# Designing a minibinder for the transcription repressor NadR

A tyrosine in a loop is the landmark of this site on NadR, which also takes in a neighbouring strand and a stretch of small and aliphatic residues. The binder is a helical protein of 65 residues. All structures and binding effects described here come from prediction, and none has been measured.

Target sequence: MYAKERRQAIQTILQKSSPQPVSATALAQQLSVSRQIIVGDIALLRAAGADISATPRGYVILPASSGFIRQIAVQHSAAQMETELNAIVDQGCTVVDVIVEHPIYGQLTGPLQLSNRYEVEQFIARCRKADALPLSELTEGIHLHTLSCSNEDVYRRVCLQLRQLGILLESI

Starting binder: QKFSDETVEKIVDILISEIRKEKSIRIQSELLIILLELLEENLKFAYKYYDEVRSFLKDMVYTFI

Folding the sequences together gives this model.
């Protein structure tokens, strides 16, 4: 493998593993080179502008401004809201918002910023104390979420989970 | 089975007034659903009260923050 191809492979491995660090030893094993070559490659990549961070557990590429951002469309009852939100955050995505599109009054966006089960529980508790109906009840349970995930593989796992629950809308 | 425009306007005004003074978010939401059902049958009033209805919908959205 030529040095340029090896450095491209390093970036691909780090991007796919993000936000989990990959050690120099693991990179050396995967690419069949010495650890010293990997360290040199990382130094050259950083000098060329790659945003690679060094940690005690290895090297990582973190998003420069925002995570891997996707919108999903879902349909479910109010009773399924906690299950949906937990399935998303359990994979490591943040639920940035809820979006409802009304045919007359347009798009309505509610910020959520839910990243873990504790935040989901606190959100559900606030909804119950307020005796609130979910906004999606205006559209027969149909709504969008903006998700912030660490990478595309995480996003695909979220979609798989929501598909298995029967709530993901995938129509064209 | 269709109300006159004068009757529709009176009902809309009552619903808007009731939503504004209601303290229960649940009851506000139920009144807003009724208002939306009426306005979907009466599109000229849906546009006449566009800003009021959109304001109520935005307030419902922020209930979850």
């Amino acid at each position: 493998m030529y040095a340029k191809e090896r450095r491209q492979a390093i970036q691909t491995i780090l991007q796919k593993s993000s936000p989990q660090p990959v050690s120099a030893t693991a990179l050396a094993q995967q690419l069949s080179v010495s650890r010293q070559i990997i360290v040199g490659d990382i130094a050259l990549l950083r000098a060329a502008g790659a945003d690679i961070s060094a940690t005690p557990r290895g090297y990582v590429i973190l998003p420069a401004s925002s995570g891997f951002i996707r919108q999903i469309a879902v349909q479910h009852s109010a009773a399924q809201m906690e299950t949906e939100l937990n399935a998303i955050v359990d994979q490591g995505c943040t639920v940035v918002d809820v979006i409802v599109e009304h045919p007359i009054y347009g798009q309505l966006t509610g910020p959520l910023q839910l990243s873990n089960r504790y935040e989901v529980e606190q959100f559900i508790a606030r909804c119950r104390k307020a005796d609130a109906l979910p906004l999606s009840e205006l559209t027969e349970g149909i709504h969008l979420h903006t998700l912030s995930c660490s990478n595309e593989d995480v996003y695909r796992r979220v979609c798989l989970q929501l598909r298995q629950l029967g709530i993901l809308l995938e129509s064209i | 089975q269709k109300f006159s425009d004068e009757t529709v306007e009176k009902i809309v005004d009552i619903l808007i007034s009731e939503i504004r003074k209601e303290k229960s978010i649940r009851i506000q939401s139920e009144l807003l659903i009724i208002l939306l059902e009426l306005l979907e049958e009466n599109l000229k009033f849906a546009y006449k009260y566009y800003d009021e209805v959109r304001s109520f919908l935005k307030d419902m959205v922020y209930t979850f923050i």

Each round is compared with the parent sequence, the best design so far. Substitutions are always in the binder, and residues numbered above 65 always belong to the target.

## The binder's second and third helices

What comes of S to R at position 29, K to Q at 58 and I to M at 65? The variant outperforms the start in silico and becomes the parent sequence. Q58 hydrogen-bonds to the backbone of target T109, where lysine only grazed L108. M65 keeps the P111 contact and adds a backbone hydrogen bond to R126, while R29 rests on L133 as serine did. The new bonds may explain the gain.

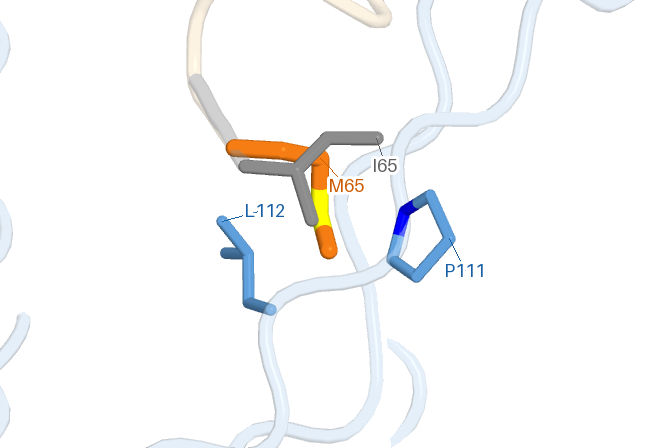
I to M at position 65 near target P111 and L112, with the old side chain gray, the new one orange and target residues blue. Dashes in these pictures mark polar contacts in a single prediction; a bond that most other predictions lack is treated as absent in the text.

How about L to F at position 57 with Q to R at 58? This pair underperforms badly in silico, and no reliable binding arrangement emerges. L57 lay against target Y105 and L108, where a rigid ring may fit poorly, and arginine may forfeit the bond to T109.

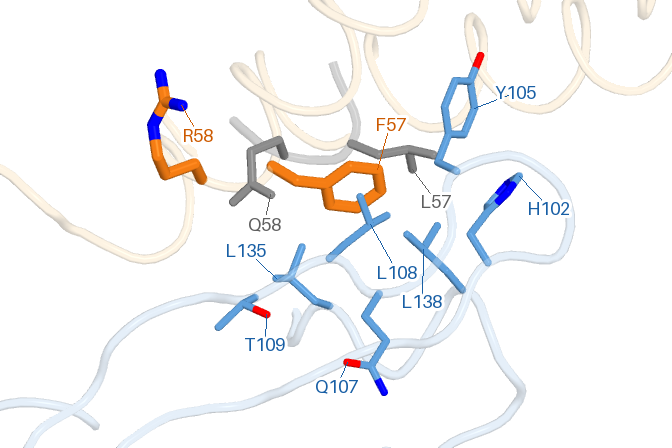
L to F at position 57 and Q to R at 58, with target Y105, L108 and T109.

What follows from I to S at position 33, L to N at 36 and V to P at 53? The design underperforms by a wide margin in silico, with its placement uncertain. I33 covered target L138, and L36 and V53 met Y105. Polar replacements probably weaken that hydrophobic packing, and proline may distort the third helix.

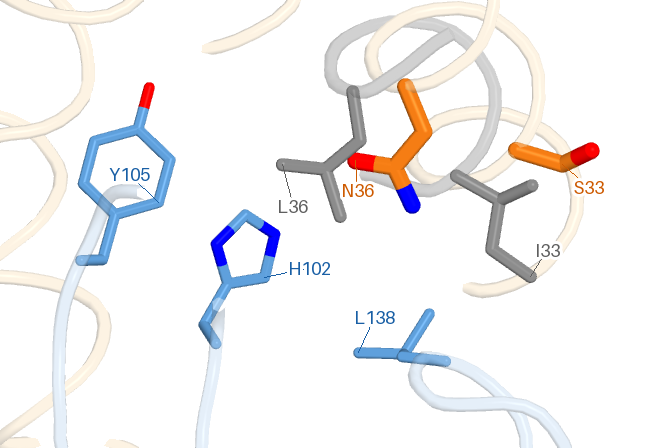
L to N at position 36 and I to S at 33, overlaid on the earlier pose with target H102, Y105 and L138.

And L to F at position 36 with M to Q at 65? The result underperforms in silico, again without a dependable docking. Phenylalanine may crowd target Y105, or glutamine may suit the nonpolar P111 less well than methionine.

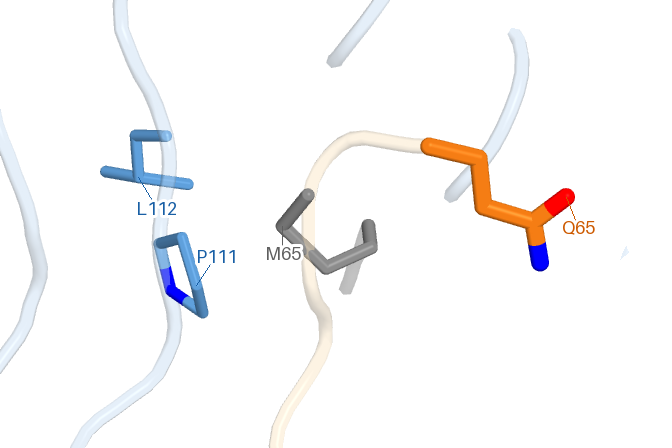
M to Q at position 65, overlaid on the earlier pose with target P111 and L112.

## The target's stretch from A130 to L135

What happens with I to F at position 25 and R to S at 29? The pair outperforms the parent in silico and is carried forward. I25 only brushed target A130 and A132, whereas F25 settles against A132, perhaps because alanine leaves room for a ring. The restored S29 has little contact with L133.

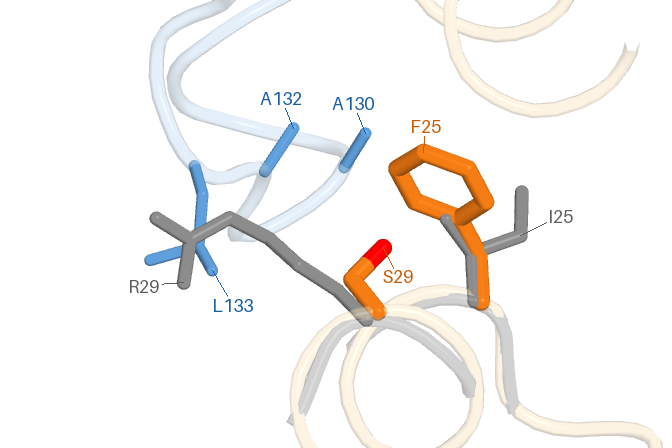
I to F at position 25 and R to S at 29 near target A130, A132 and L133, with the old binder overlaid on the new pose.

How does the binder take L to M at position 57, V to I at 61 and T to F at 63? It outperforms the parent by a large margin in silico, and all three are kept. The binder shifts, and M57 trades target L138 for H102 while holding Y105 and L108. I61 stays on L108 and exchanges T109 and L135 for V100 and G110. Threonine's hydrogen bond to target R57 gives way to F63 lying across A130, A132 and L135, with a backbone-to-backbone bond to L135. Better hydrophobic coverage is a plausible cause, though no one substitution can take the credit.

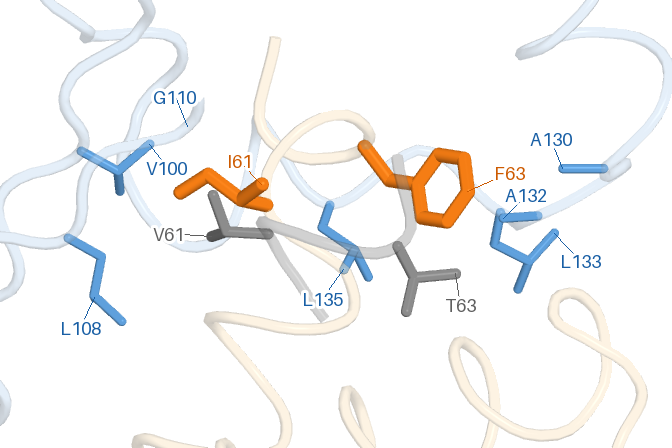
V to I at position 61 and T to F at 63, with target V100, L108, A130, A132 and L135.

What about F to T at position 25, R to Y at 26 and V to I at 53? The variant is level with the parent in silico, so the parent stays. T25 still meets target A130 and A132, and I53 still meets Y105. Y26 touches D131 and L133 without arginine's salt bridge to D131, suggesting that the charge pair is dispensable.

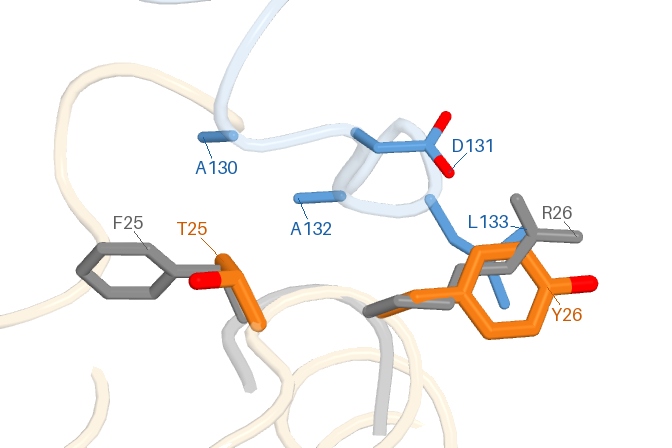
R to Y at position 26 and F to T at 25, with target A130, D131, A132 and L133.

## The hydrophobic end of the third helix

Where do M to Q at position 57 and F to G at 64 lead? The design underperforms heavily in silico and docks differently. Neither new residue keeps a stable contact. M57 lay on target H102, Y105 and L108, and F64 on V100, L135, L138 and T139, so lost nonpolar packing is the likely cost.

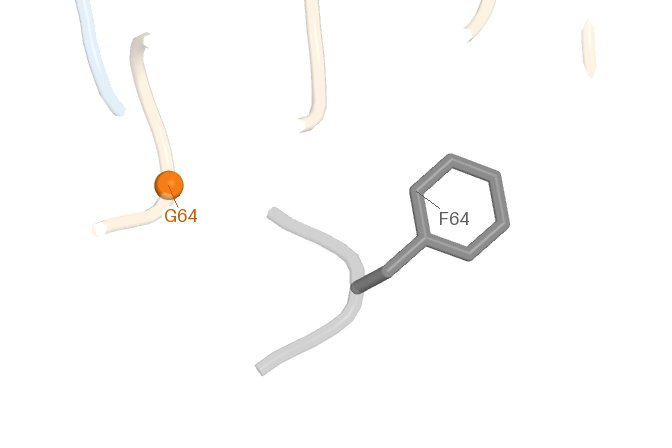
F to G at position 64, with the old binder overlaid on the new pose and no target residue near enough to draw.

What is the effect of Y to W at position 47, Q to H at 58 and F to M at 63? In silico, the trio underperforms by a long way. The binder moves, although W47 remains on target I104. H58 touches target P56 and L108 but loses the T109 bond, and M63 loses both packing and backbone bonding with L135. Either loss could matter.

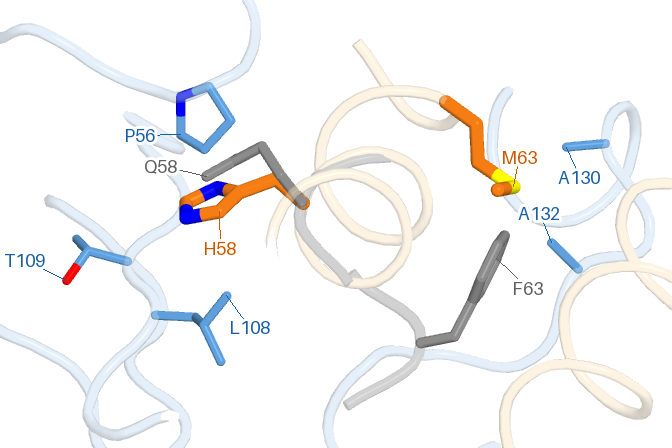
F to M at position 63 and Q to H at 58 near target P56, L108, A130 and A132, with the old binder overlaid on the new pose.

How do R to H at position 26 and F to K at 64 fare? They underperform severely in silico. H26 replaces the salt bridge with a hydrogen bond to the backbone of target D131, and K64 makes no lasting contact. Since the bridge seemed dispensable earlier, a charge facing F64's hydrophobic patch is the likelier problem.

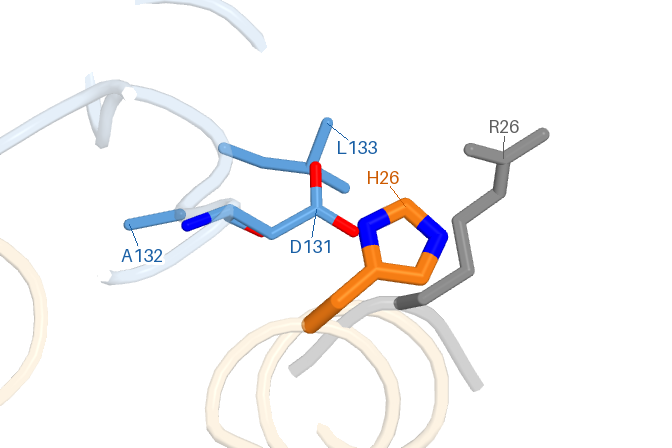
R to H at position 26, with target D131, A132 and L133.

## The edge around target D131 and L133

What do R to Q at position 26 and E to R at 30 bring? The variant roughly matches the parent in silico and is not adopted. Q26 hydrogen-bonds to target D131 in place of the salt bridge, and R30 leans on L133 as glutamate did. Charge seems to matter little here.

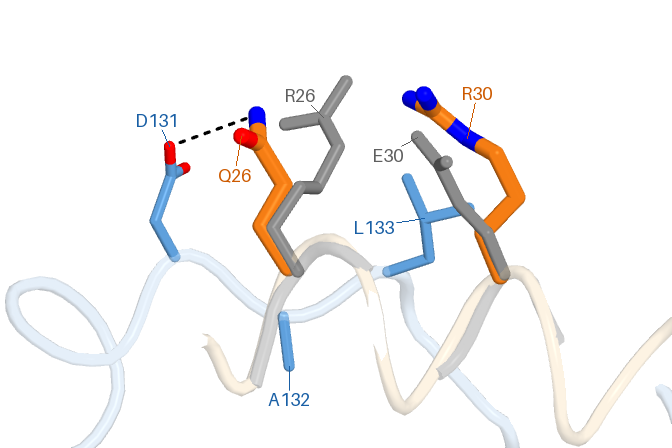
R to Q at position 26 and E to R at 30, with target D131, A132 and L133.

And S to G at position 55 with F to Y at 63? The two leave performance about unchanged in silico, and the parent stands. Neither residue at 55 engages the target. Y63 preserves phenylalanine's contacts and adds C127 and a backbone bond to S136, without evident benefit.

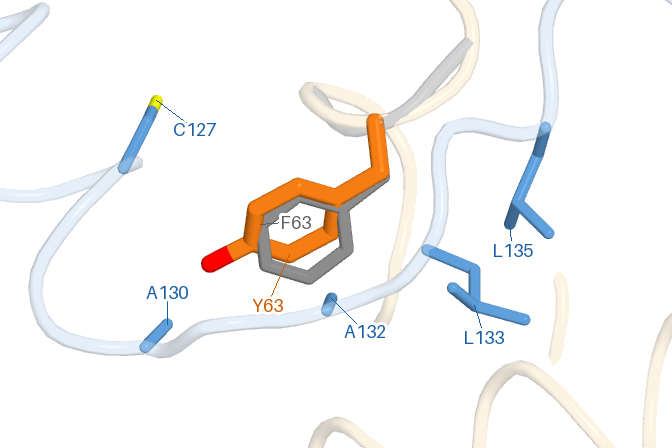
F to Y at position 63, with target C127, A130, A132 and L135.

How about F to Y at position 25 and E to M at 30? This design also ties with the parent in silico and is set aside. Y25 keeps target A130 and A132, and M30 keeps L133, so both positions appear tolerant.

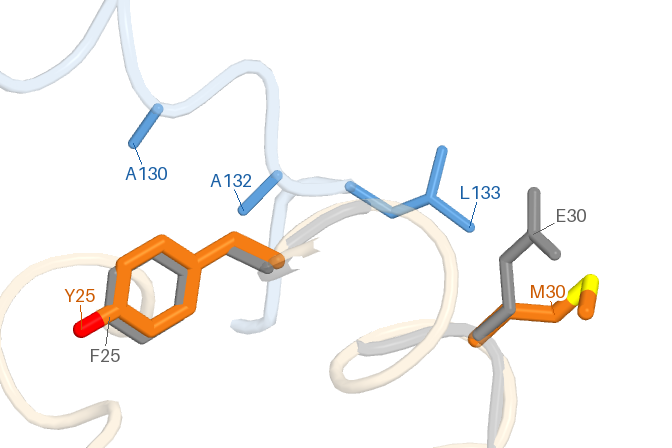
F to Y at position 25 and E to M at 30, with target A130, A132 and L133.

## The target's strand and flanking loops

What results from R to K at position 26, A to P at 46 and Y to W at 62? The combination underperforms in silico. K26 touches target D131 without a salt bridge. P46, which has no backbone NH, loses the bond to Y105. W62 holds F123 and reaches C127 but gives up V98, G110, P111 and L112, along with the bond to P111's backbone, perhaps because it is too bulky.

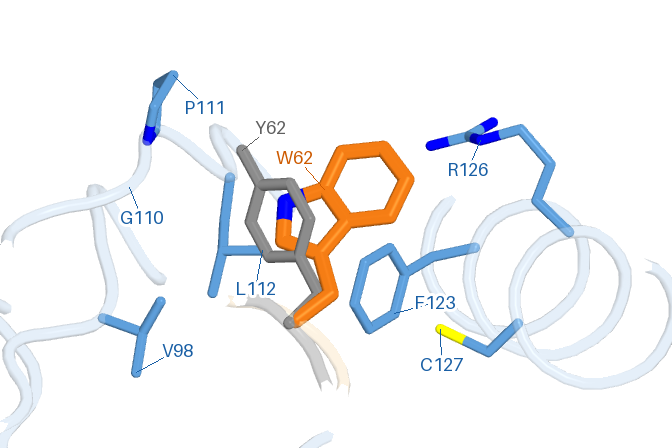
Y to W at position 62, with target V98, P111, L112, F123 and C127.

What of L to Y at position 32, I to R at 61 and F to Y at 63? The variant underperforms drastically in silico, and its position on the target is unresolved. L32 only skimmed target L135, and Y63 was tolerated before. Suspicion falls on arginine, which puts a charge where I61 met V100, L108 and G110.

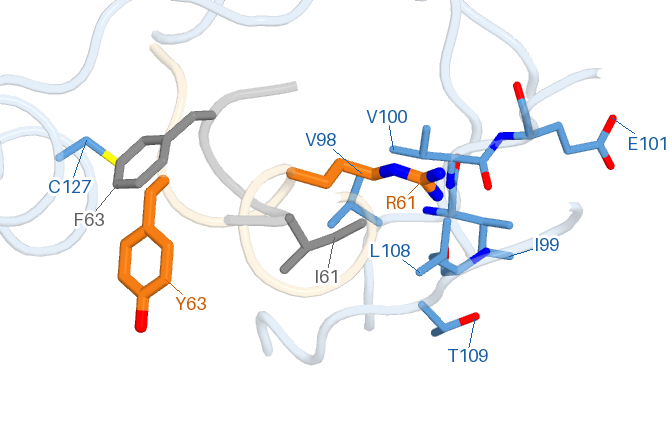
F to Y at position 63 and I to R at 61, overlaid on the earlier pose with target V100, L108 and C127.

How do I to H at position 33 and F to I at 64 compare? They underperform the parent in silico. H33 leaves target L133 and L135 for L138. I64 keeps V100 and L135 but misses L138 and T139, so a smaller hydrophobic residue may underfill this patch.

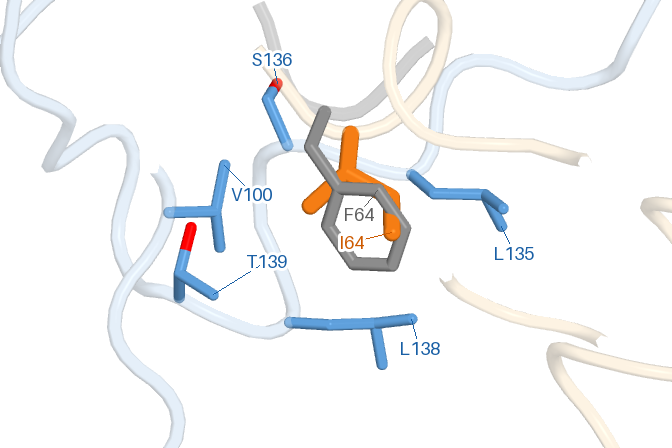
F to I at position 64, with target V100, L135, L138 and T139.

What happens with L to E at position 39, Y to D at 62 and F to N at 64? The design underperforms greatly in silico, and the binder shifts. E39 hydrogen-bonds to target Y105, which leucine hardly reached. D62 loses contact, while N64 keeps only L135 and adds a bond to L133's backbone. The new bonds apparently cannot replace the aromatic packing.

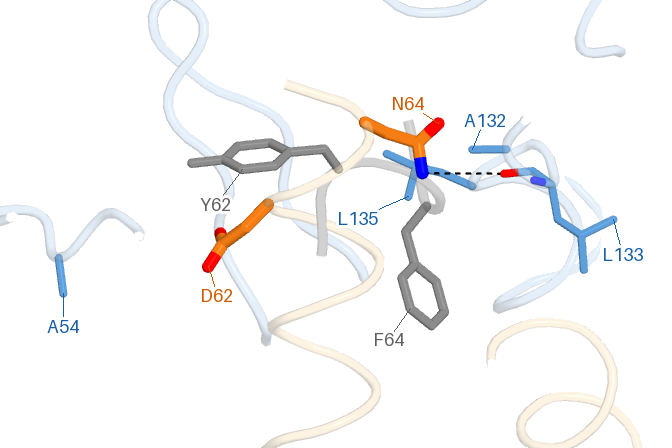
F to N at position 64 and Y to D at 62 near target A54, A132, L133 and L135, with the old binder overlaid on the new pose.

## The target's Y105 loop and L135

Where do L to Y at position 32, Y to H at 50 and F to L at 63 leave the design? It underperforms in silico. Y32 now rests on target L135, and H50 moves its hydrogen bond from the backbone of Y105 to that of I104. L63 loses A130, and binder A46 loses its bond to Y105. Reduced coverage at 63 may contribute.

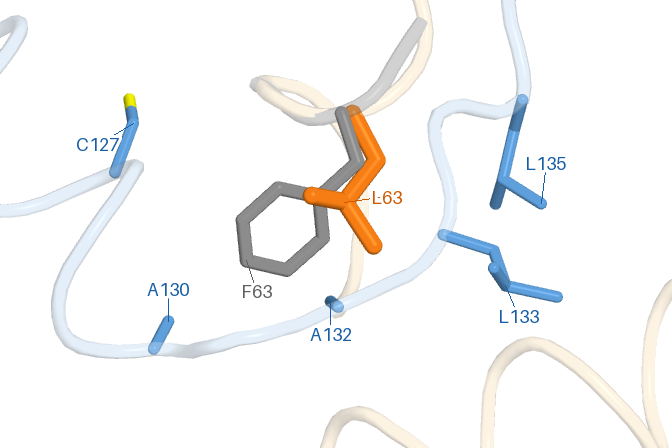
F to L at position 63, with target A130, A132, L133 and L135.

What comes of E to M at position 30, Y to E at 50 and V to A at 53? The variant is on a par with the parent in silico and does not replace it. M30 stays on target L133. E50 and A53 still touch Y105, though tyrosine's bond to that backbone is gone. New contacts between binder E40 and target H102 may compensate.

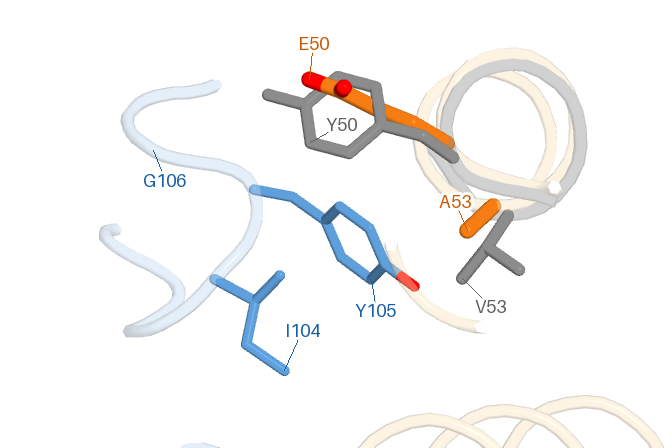
Y to E at position 50 and V to A at 53, with target I104, Y105 and G106.

## What the target wants

The best design is the one that introduced M57, I61 and F63, and it also carries F25, Q58 and M65. It far outperforms the start in silico, with a confidently predicted interface.

Final binder: QKFSDETVEKIVDILISEIRKEKSFRIQSELLIILLELLEENLKFAYKYYDEVRSFMQDMIYFFM

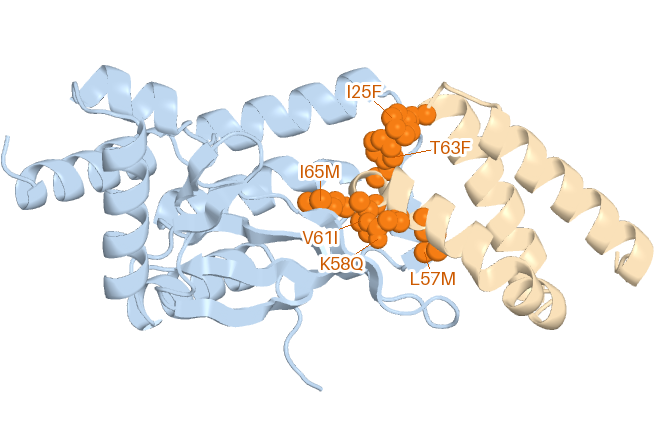
The final complex, with the target pale blue, the binder pale orange and side chains that differ from the start as orange spheres.

The predictions favor a hydrophobic core at the binder's C-terminal end, although substitutions came in groups and individual roles are inferred. It needs a flexible nonpolar side chain at 57 against target Y105 and L108, and an aliphatic one at 61 against V100 and L108. Rings suit the next positions: tyrosine at 62 by P111 and F123, phenylalanine or tyrosine at 63 over A130, A132 and L135, and phenylalanine at 64 between V100 and L138. Q58 supplies a hydrogen bond to T109's backbone, and M65 lies among M81, L85 and F123.

Positions 25, 26, 30 and 50 accept varied chemistry. The predictions argue against charged or small polar residues at 57, 61, 62 and 64, smaller side chains at 63 and 64, and proline in the third helix.